The target is the chromosomal replication initiator DnaA C-terminal domain-containing protein.

Target sequence: MKIEHIKDLIEEKTKLKLQTDSRLQHLVYTRAVLFTLCKKYTTSTLYEIGKLVGRDHASVLHGIKLYNQVIQRYDDRYKDLYNEIEFKIRVHLKLSLKHKDIKYYKHKYGKILVEHRQLLRKYRNLQKKTND

Starting minibinder sequence: DRMALKAALQNMNDEAYPLTKKLKRLVKDPKSPRIRKAVRKASDAVFWLEKFMGTSSERRQRRYARKAQRAIRELEALL

In silico complex, binder last:
Amino acid sequence: MKIEHIKDLIEEKTKLKLQTDSRLQHLVYTRAVLFTLCKKYTTSTLYEIGKLVGRDHASVLHGIKLYNQVIQRYDDRYKDLYNEIEFKIRVHLKLSLKHKDIKYYKHKYGKILVEHRQLLRKYRNLQKKTND
Amino acid sequence: DRMALKAALQNMNDEAYPLTKKLKRLVKDPKSPRIRKAVRKASDAVFWLEKFMGTSSERRQRRYARKAQRAIRELEALL
């Protein structure tokens, strides 16, 4: 699942535009929910997550800490938002990942490995020709 | 959290495979610094995916997935 999709889910639910310079608390808290869900469910970097809303990686890290240390514990509105969006993410993942186990992904990794070996063979052969 | 890990695996596989194929088509001059760096990043991605596949620790899996994804994105930026 891509980080842009998670942003779209949150913006649809809240009717907010999260890419803004505003530091209003409701936007800060909603962006913190976004950052935390993106970190949990994707392999995107803090830099890439921050680009969704025009923030640097330090701001994303701060937002994740803020969610986990403060918002989740003391503000049920944003905990409920997080849980609702997480449910939608999990439904989407279940539908896109249904009947696929770790054995399936090991097979797909094997295809990457074959392509990579072919890449290295081609590259080494070109190196030999160039040196000759 | 198994579902999140499966999603990470799916994302990495879906991105790494076509980029490796694209690089294979683009490799013409092995002395090009850009191509050399791209081949290194492709190898890094496979290395960290292998480390990911070789552990059952969720914490290590998340770390290795992040490293693999970084290599994949750096490769994409070179192509």

All structures and binding outcomes here are computed predictions, not experimental measurements.

What does K6Q/S43T do to the starting binder, whose K6 touches target L97, K100 and Y105 and whose S43 hydrogen-bonds to target H116?

The modelled interface improves, and this mutant becomes the reference, the design on which further replacements are made. Q6 keeps the lysine's contacts and adds a hydrogen bond to the backbone of target H99, while T43 both bonds to and rests against H116. Either replacement could be responsible.

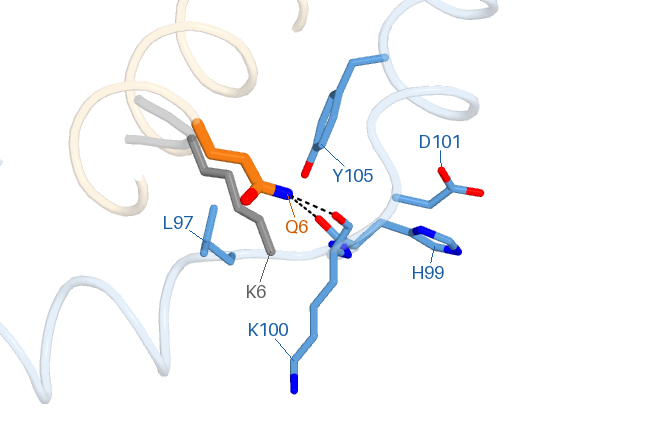
K6Q beside target L97, H99, K100 and Y105, with the old side chain gray, the new one orange and target residues blue. Throughout, dashed lines are the polar contacts of just the one model drawn; the discussion ignores those that don't recur across predictions.

Binder Y17, in helix 1, lies against target K111, I112 and E115. What happens when Y17F removes its hydroxyl?

The mutant ranks about level with the reference and is not kept. Phenylalanine meets the same three residues, suggesting that the hydroxyl contributes little.

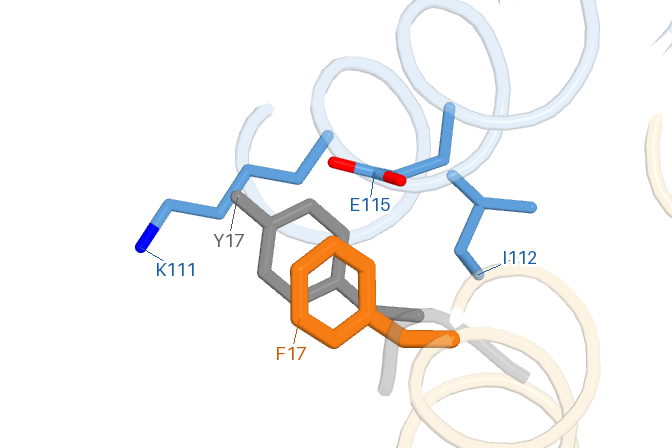
Y17F with target K111, I112 and E115.

How does Q10D fare, given that this helix 1 glutamine touches target L97 and hydrogen-bonds to target Y105 and the backbone of S96 and K98?

It outperforms the reference in silico and takes its place. D10 gives up the backbone bonds but retains L97 and Y105 and forms a salt bridge with target K100, while binder D14 pairs with target K108. A negative charge probably suits this lysine-rich stretch.

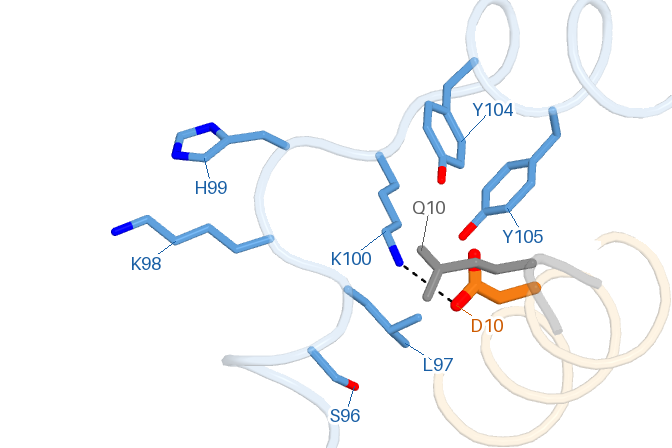
Q10D among target S96, L97, K98, K100 and Y105.

Further along helix 1, binder N13 contacts target K108 and I112, and binder K21 contacts target E115. What comes of N13H/K21P?

The modelled interface deteriorates sharply, so the reference stands. H13 sits against target Y105, K108 and Y109, but P21 has no lasting partner. Proline lacks the backbone hydrogen a helix needs, making it the likelier cause, though neither replacement is tested alone.

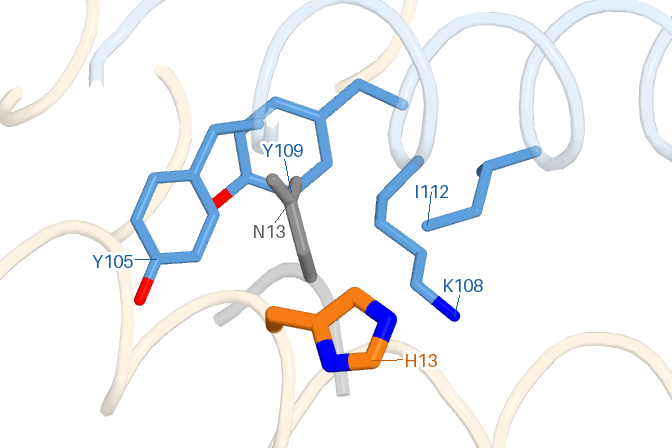
N13H with target Y105, K108, Y109 and I112.

What if A4D puts an acid where the binder's alanine rests on target Y41?

This mutant ranks far lower. D4 makes no stable contact, binder D1 loses its salt bridge to target R90, and binder M3 loses target R90 and L93. A larger, charged group seems to fit poorly here, unsettling the start of helix 1.

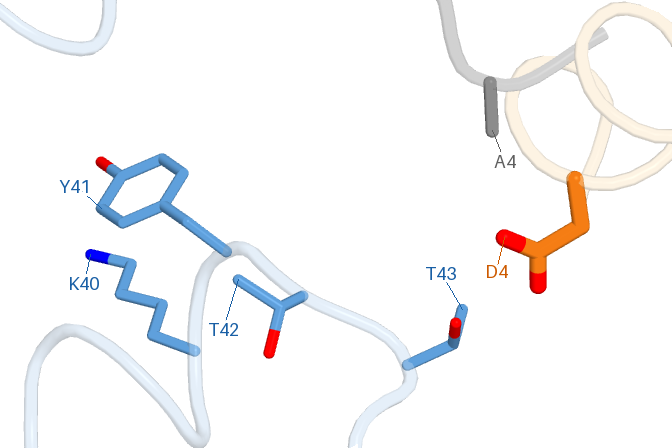
A4D near target K40, Y41, T42 and T43.

Binder A8 grazes target T43, binder Y17 meets target K111, I112 and E115, and the binder's own T43 bonds to target H116. How does A8E/Y17F/T43Y perform?

It underperforms heavily in silico, and its position on the target cannot be predicted reliably. Since Y17F alone made little difference earlier, suspicion falls on the glutamate at 8, the bulky tyrosine at 43, or both.

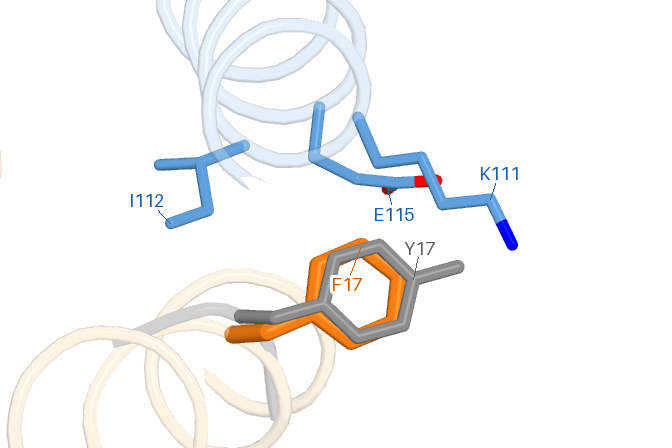
Y17F by target K111, I112 and E115, with the mutant overlaid on the earlier design's pose.

What follows when D10N neutralizes the binder aspartate that engages target L97, K100 and Y105?

The mutant ranks lower, and D10 stays. Asparagine only leans on Y105, with neither the hydrogen bond to it nor the K100 salt bridge. Because the two side chains are so alike in size, the charge is probably what matters.

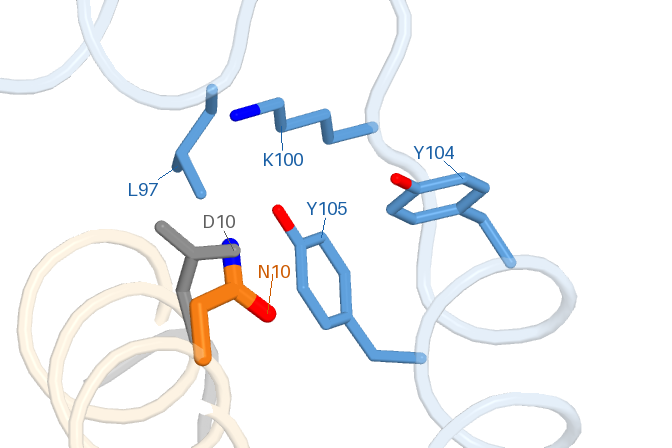
D10N with target L97, K100, Y104 and Y105.

And N13L, which makes the binder residue facing target K108 and I112 hydrophobic?

The modelled interface improves, and L13 is carried forward. It keeps both neighbors and adds target Y105 and Y109, while binder M53 also reaches Y105. Two aromatic rings, an isoleucine and a lysine's carbon chain likely make better company for leucine than for a polar amide.

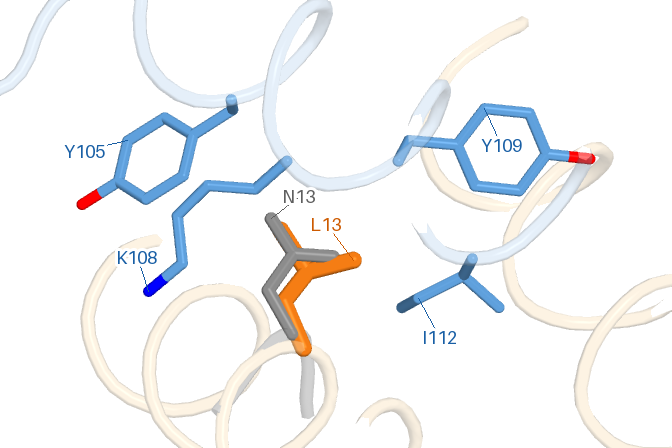
N13L among target Y105, K108, Y109 and I112.

What does L13W/Y17Q/T20L do, replacing that leucine, the binder tyrosine on target K111, I112 and E115, and the binder threonine on target E115 and H116?

It ranks far lower than the reference. W13 keeps the leucine's partners and L20 adds I112, but Q17 holds only K111. Crowding by tryptophan or loss of the ring at 17 may be to blame, though the contacts do not settle it.

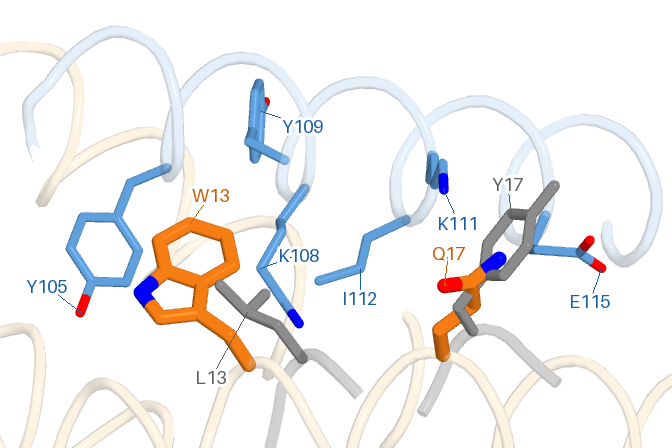
L13W and Y17Q with target Y105, K108, Y109, K111, I112 and E115.

Binder D1 touches target Y41 and pairs with target R90, while binder N11 just brushes target M1. Where does D1S/N11D land?

It ranks higher and becomes the reference. S1 trades the old contacts for a hydrogen bond to the backbone of target K40, and binder A4 gains target T42. D11 only skims target M1 and K2. A better-seated terminus or attraction to K2 could explain the gain.

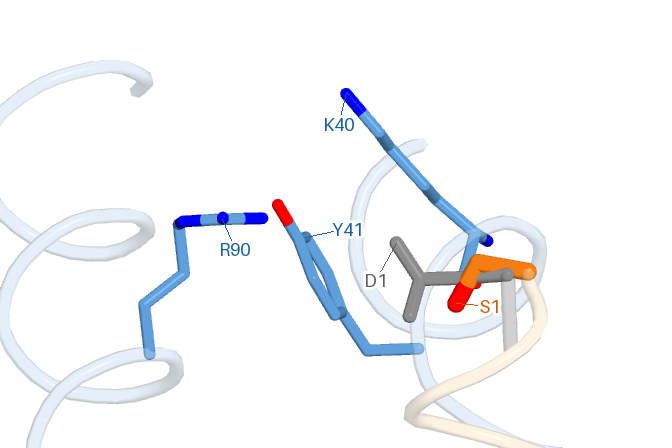
D1S with target K40, Y41 and R90.

What about A4E/L9I/L23D, at binder positions resting on target Y41 and T42, on Y105, and on L119, respectively?

The mutant underperforms severely in silico, with no dependable binding arrangement. Two nonpolar contact residues become acids, which are costly to shield from water. That is a plausible cause and echoes A4D, but the three effects cannot be separated.

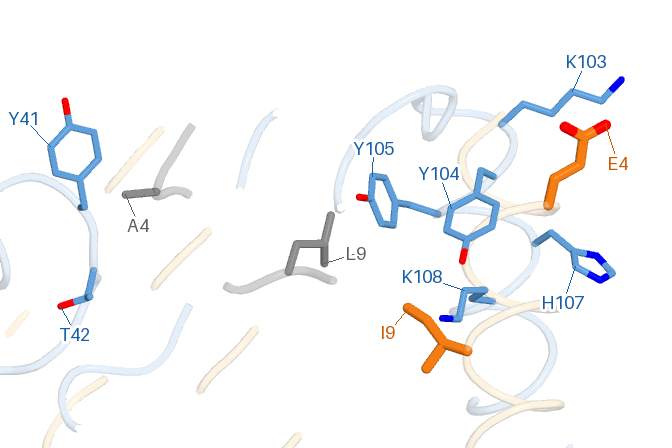
A4E and L9I near target Y41, T42 and Y105, with the mutant overlaid on the earlier design's pose.

Binder E50, in helix 2, scarcely reaches target Y109. What is the effect of E50G?

The ranking is essentially unchanged, and E50 remains. The binder backbone at G50 and V46 now hydrogen-bonds to Y109, a gain perhaps offset by glycine's tendency to loosen helices.

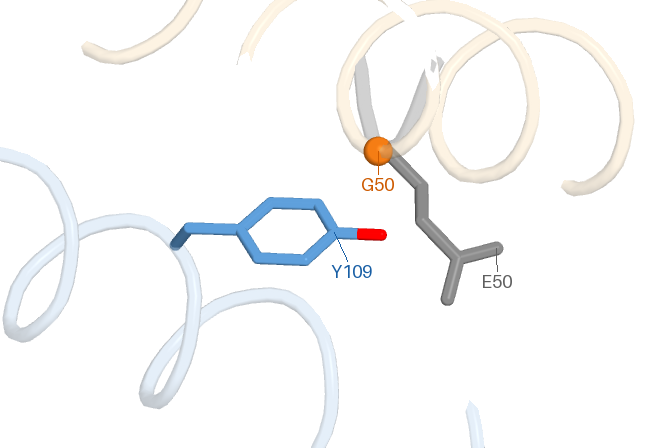
E50G beside target Y109.

How does the binder respond to A8L, which enlarges an alanine now lying against target T43?

The modelled interface deteriorates greatly. L8 still meets that threonine, but binder A4 loses target T42, and the hydrogen bonds from binder S1 and Q6 to the backbone of target K40 and K100 disappear. Despite some new contacts nearby, the bulk seems to shift helix 1 out of place.

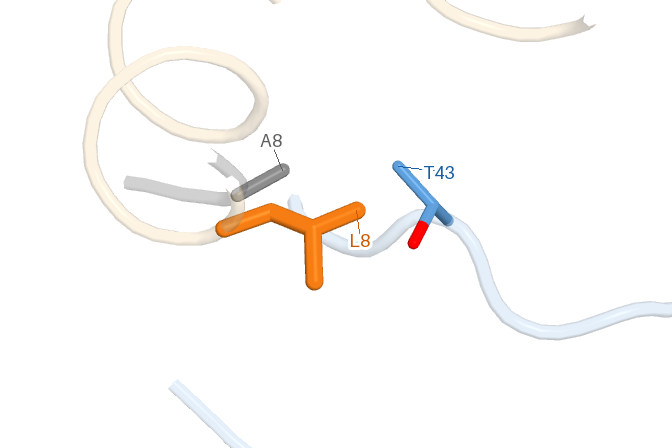
A8L beside target T43.

What happens when D10W sets a large aromatic where the binder's aspartate meets target L97, K100 and Y105?

The mutant ranks much lower. W10 touches all three and target Y104 as well, but the K100 salt bridge and Y105 hydrogen bond are gone. Extra surface apparently cannot stand in for those polar interactions.

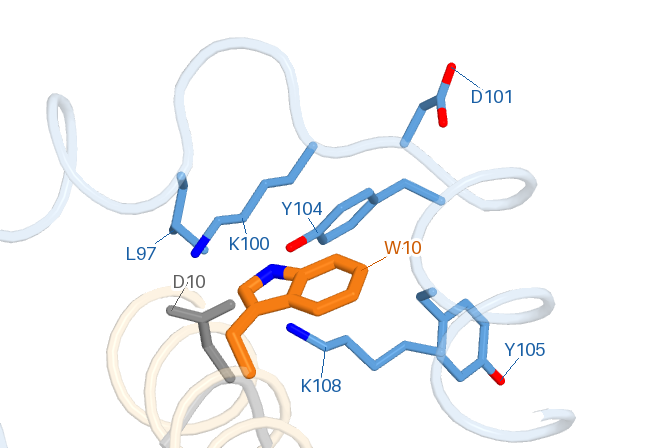
D10W among target L97, K100, Y104 and Y105.

Binder K24 forms a salt bridge with target E115, hydrogen-bonds to target Q118 and K122, and lies along target L119. What does K24H change?

In silico it performs about the same, so the reference holds. H24 stays in touch with all four residues and hydrogen-bonds to E115, suggesting that a full positive charge is dispensable here.

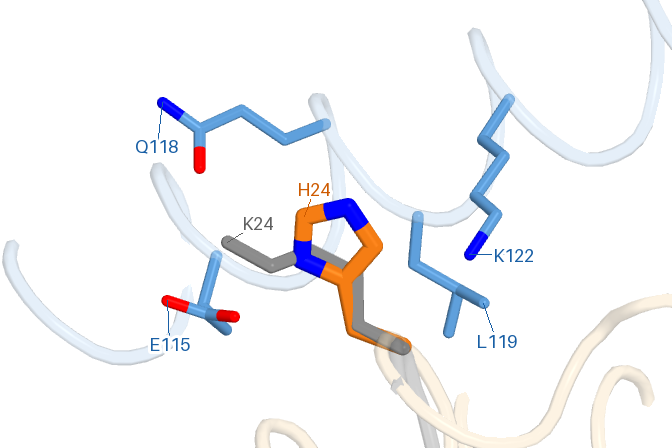
K24H with target E115, Q118, L119 and K122.

How does L23M/R36L/R62F compare, when binder L23 rests on target L119 and binder R36 and R62 only graze target Y123 and T43?

It ranks roughly even and is not adopted. M23 keeps L119, while L36 and F62 settle against target Y123 and T43. These two sites may be too peripheral for added hydrophobic contact to count.

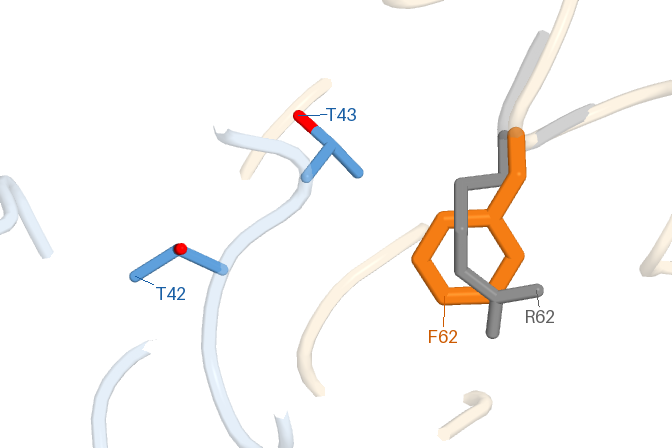
R62F near target T42 and T43.

Binder M3 touches target L93, binder K24 pairs with target E115, and binder L49 meets target Y109. What results from M3L/K24R/L49T?

The mutant outperforms the reference in silico and is kept. L3 lies against target R90 and K94 instead, R24 reproduces the lysine's contacts, and T49 stays on Y109, joined by binder E50. Binder S1 adds a backbone-to-backbone hydrogen bond with target K40. The terminus may be seated better, but no single replacement can be credited.

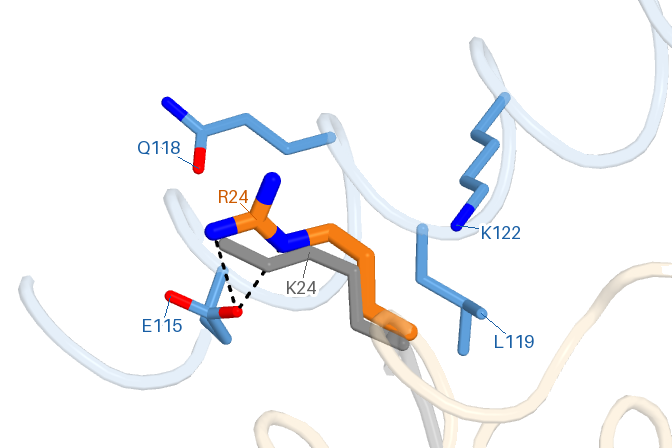
K24R with target E115, Q118, L119 and K122.

Which design is best overall?

This last mutant, carrying D1S/M3L/K6Q/Q10D/N11D/N13L/K24R/S43T/L49T, ranks far higher than the start and has a confidently predicted interface.

Final sequence: SRLALQAALDDMLDEAYPLTKKLRRLVKDPKSPRIRKAVRKATDAVFWTEKFMGTSSERRQRRYARKAQRAIRELEALL

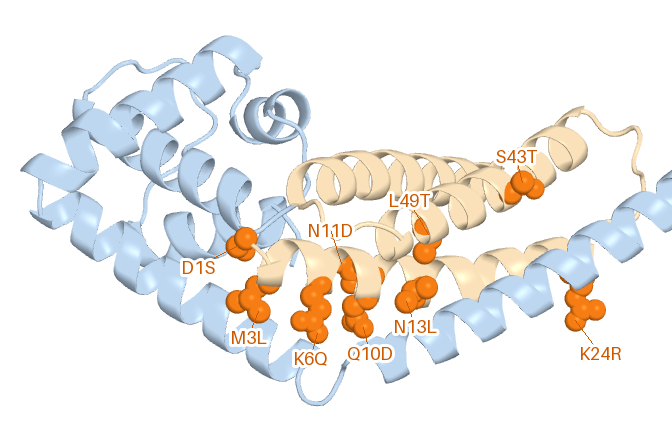
The whole final complex, with the target pale blue, the binder pale orange and side chains that differ from the start as orange spheres.

What, then, does this target want from a binder?

The predictions favor a helix laid along the target's long helix from Y105 to L119. The clearest preferences are aspartate at binder position 10, pairing with target K100, and leucine at 13, among target Y105, K108, Y109 and I112. Small alanines suit binder positions 4 and 8, opposite target Y41 to T43. Either tyrosine or phenylalanine serves at binder position 17, and 24 accepts lysine, arginine or histidine facing target E115.

The favored design also uses binder S1 and Q6 to hydrogen-bond to the target's backbone and binder T43 to engage target H116, although each arrived alongside another replacement. Binder V27 and P30, never varied, cover target Y123 and L126.

The predictions disfavor an acid at binder position 4, bulk at 8 and loss of the charge at 10. On the weaker evidence of combined replacements, they also argue against proline within helix 1, large aromatics at 13 or 43, loss of the ring at 17 and an acid at 23.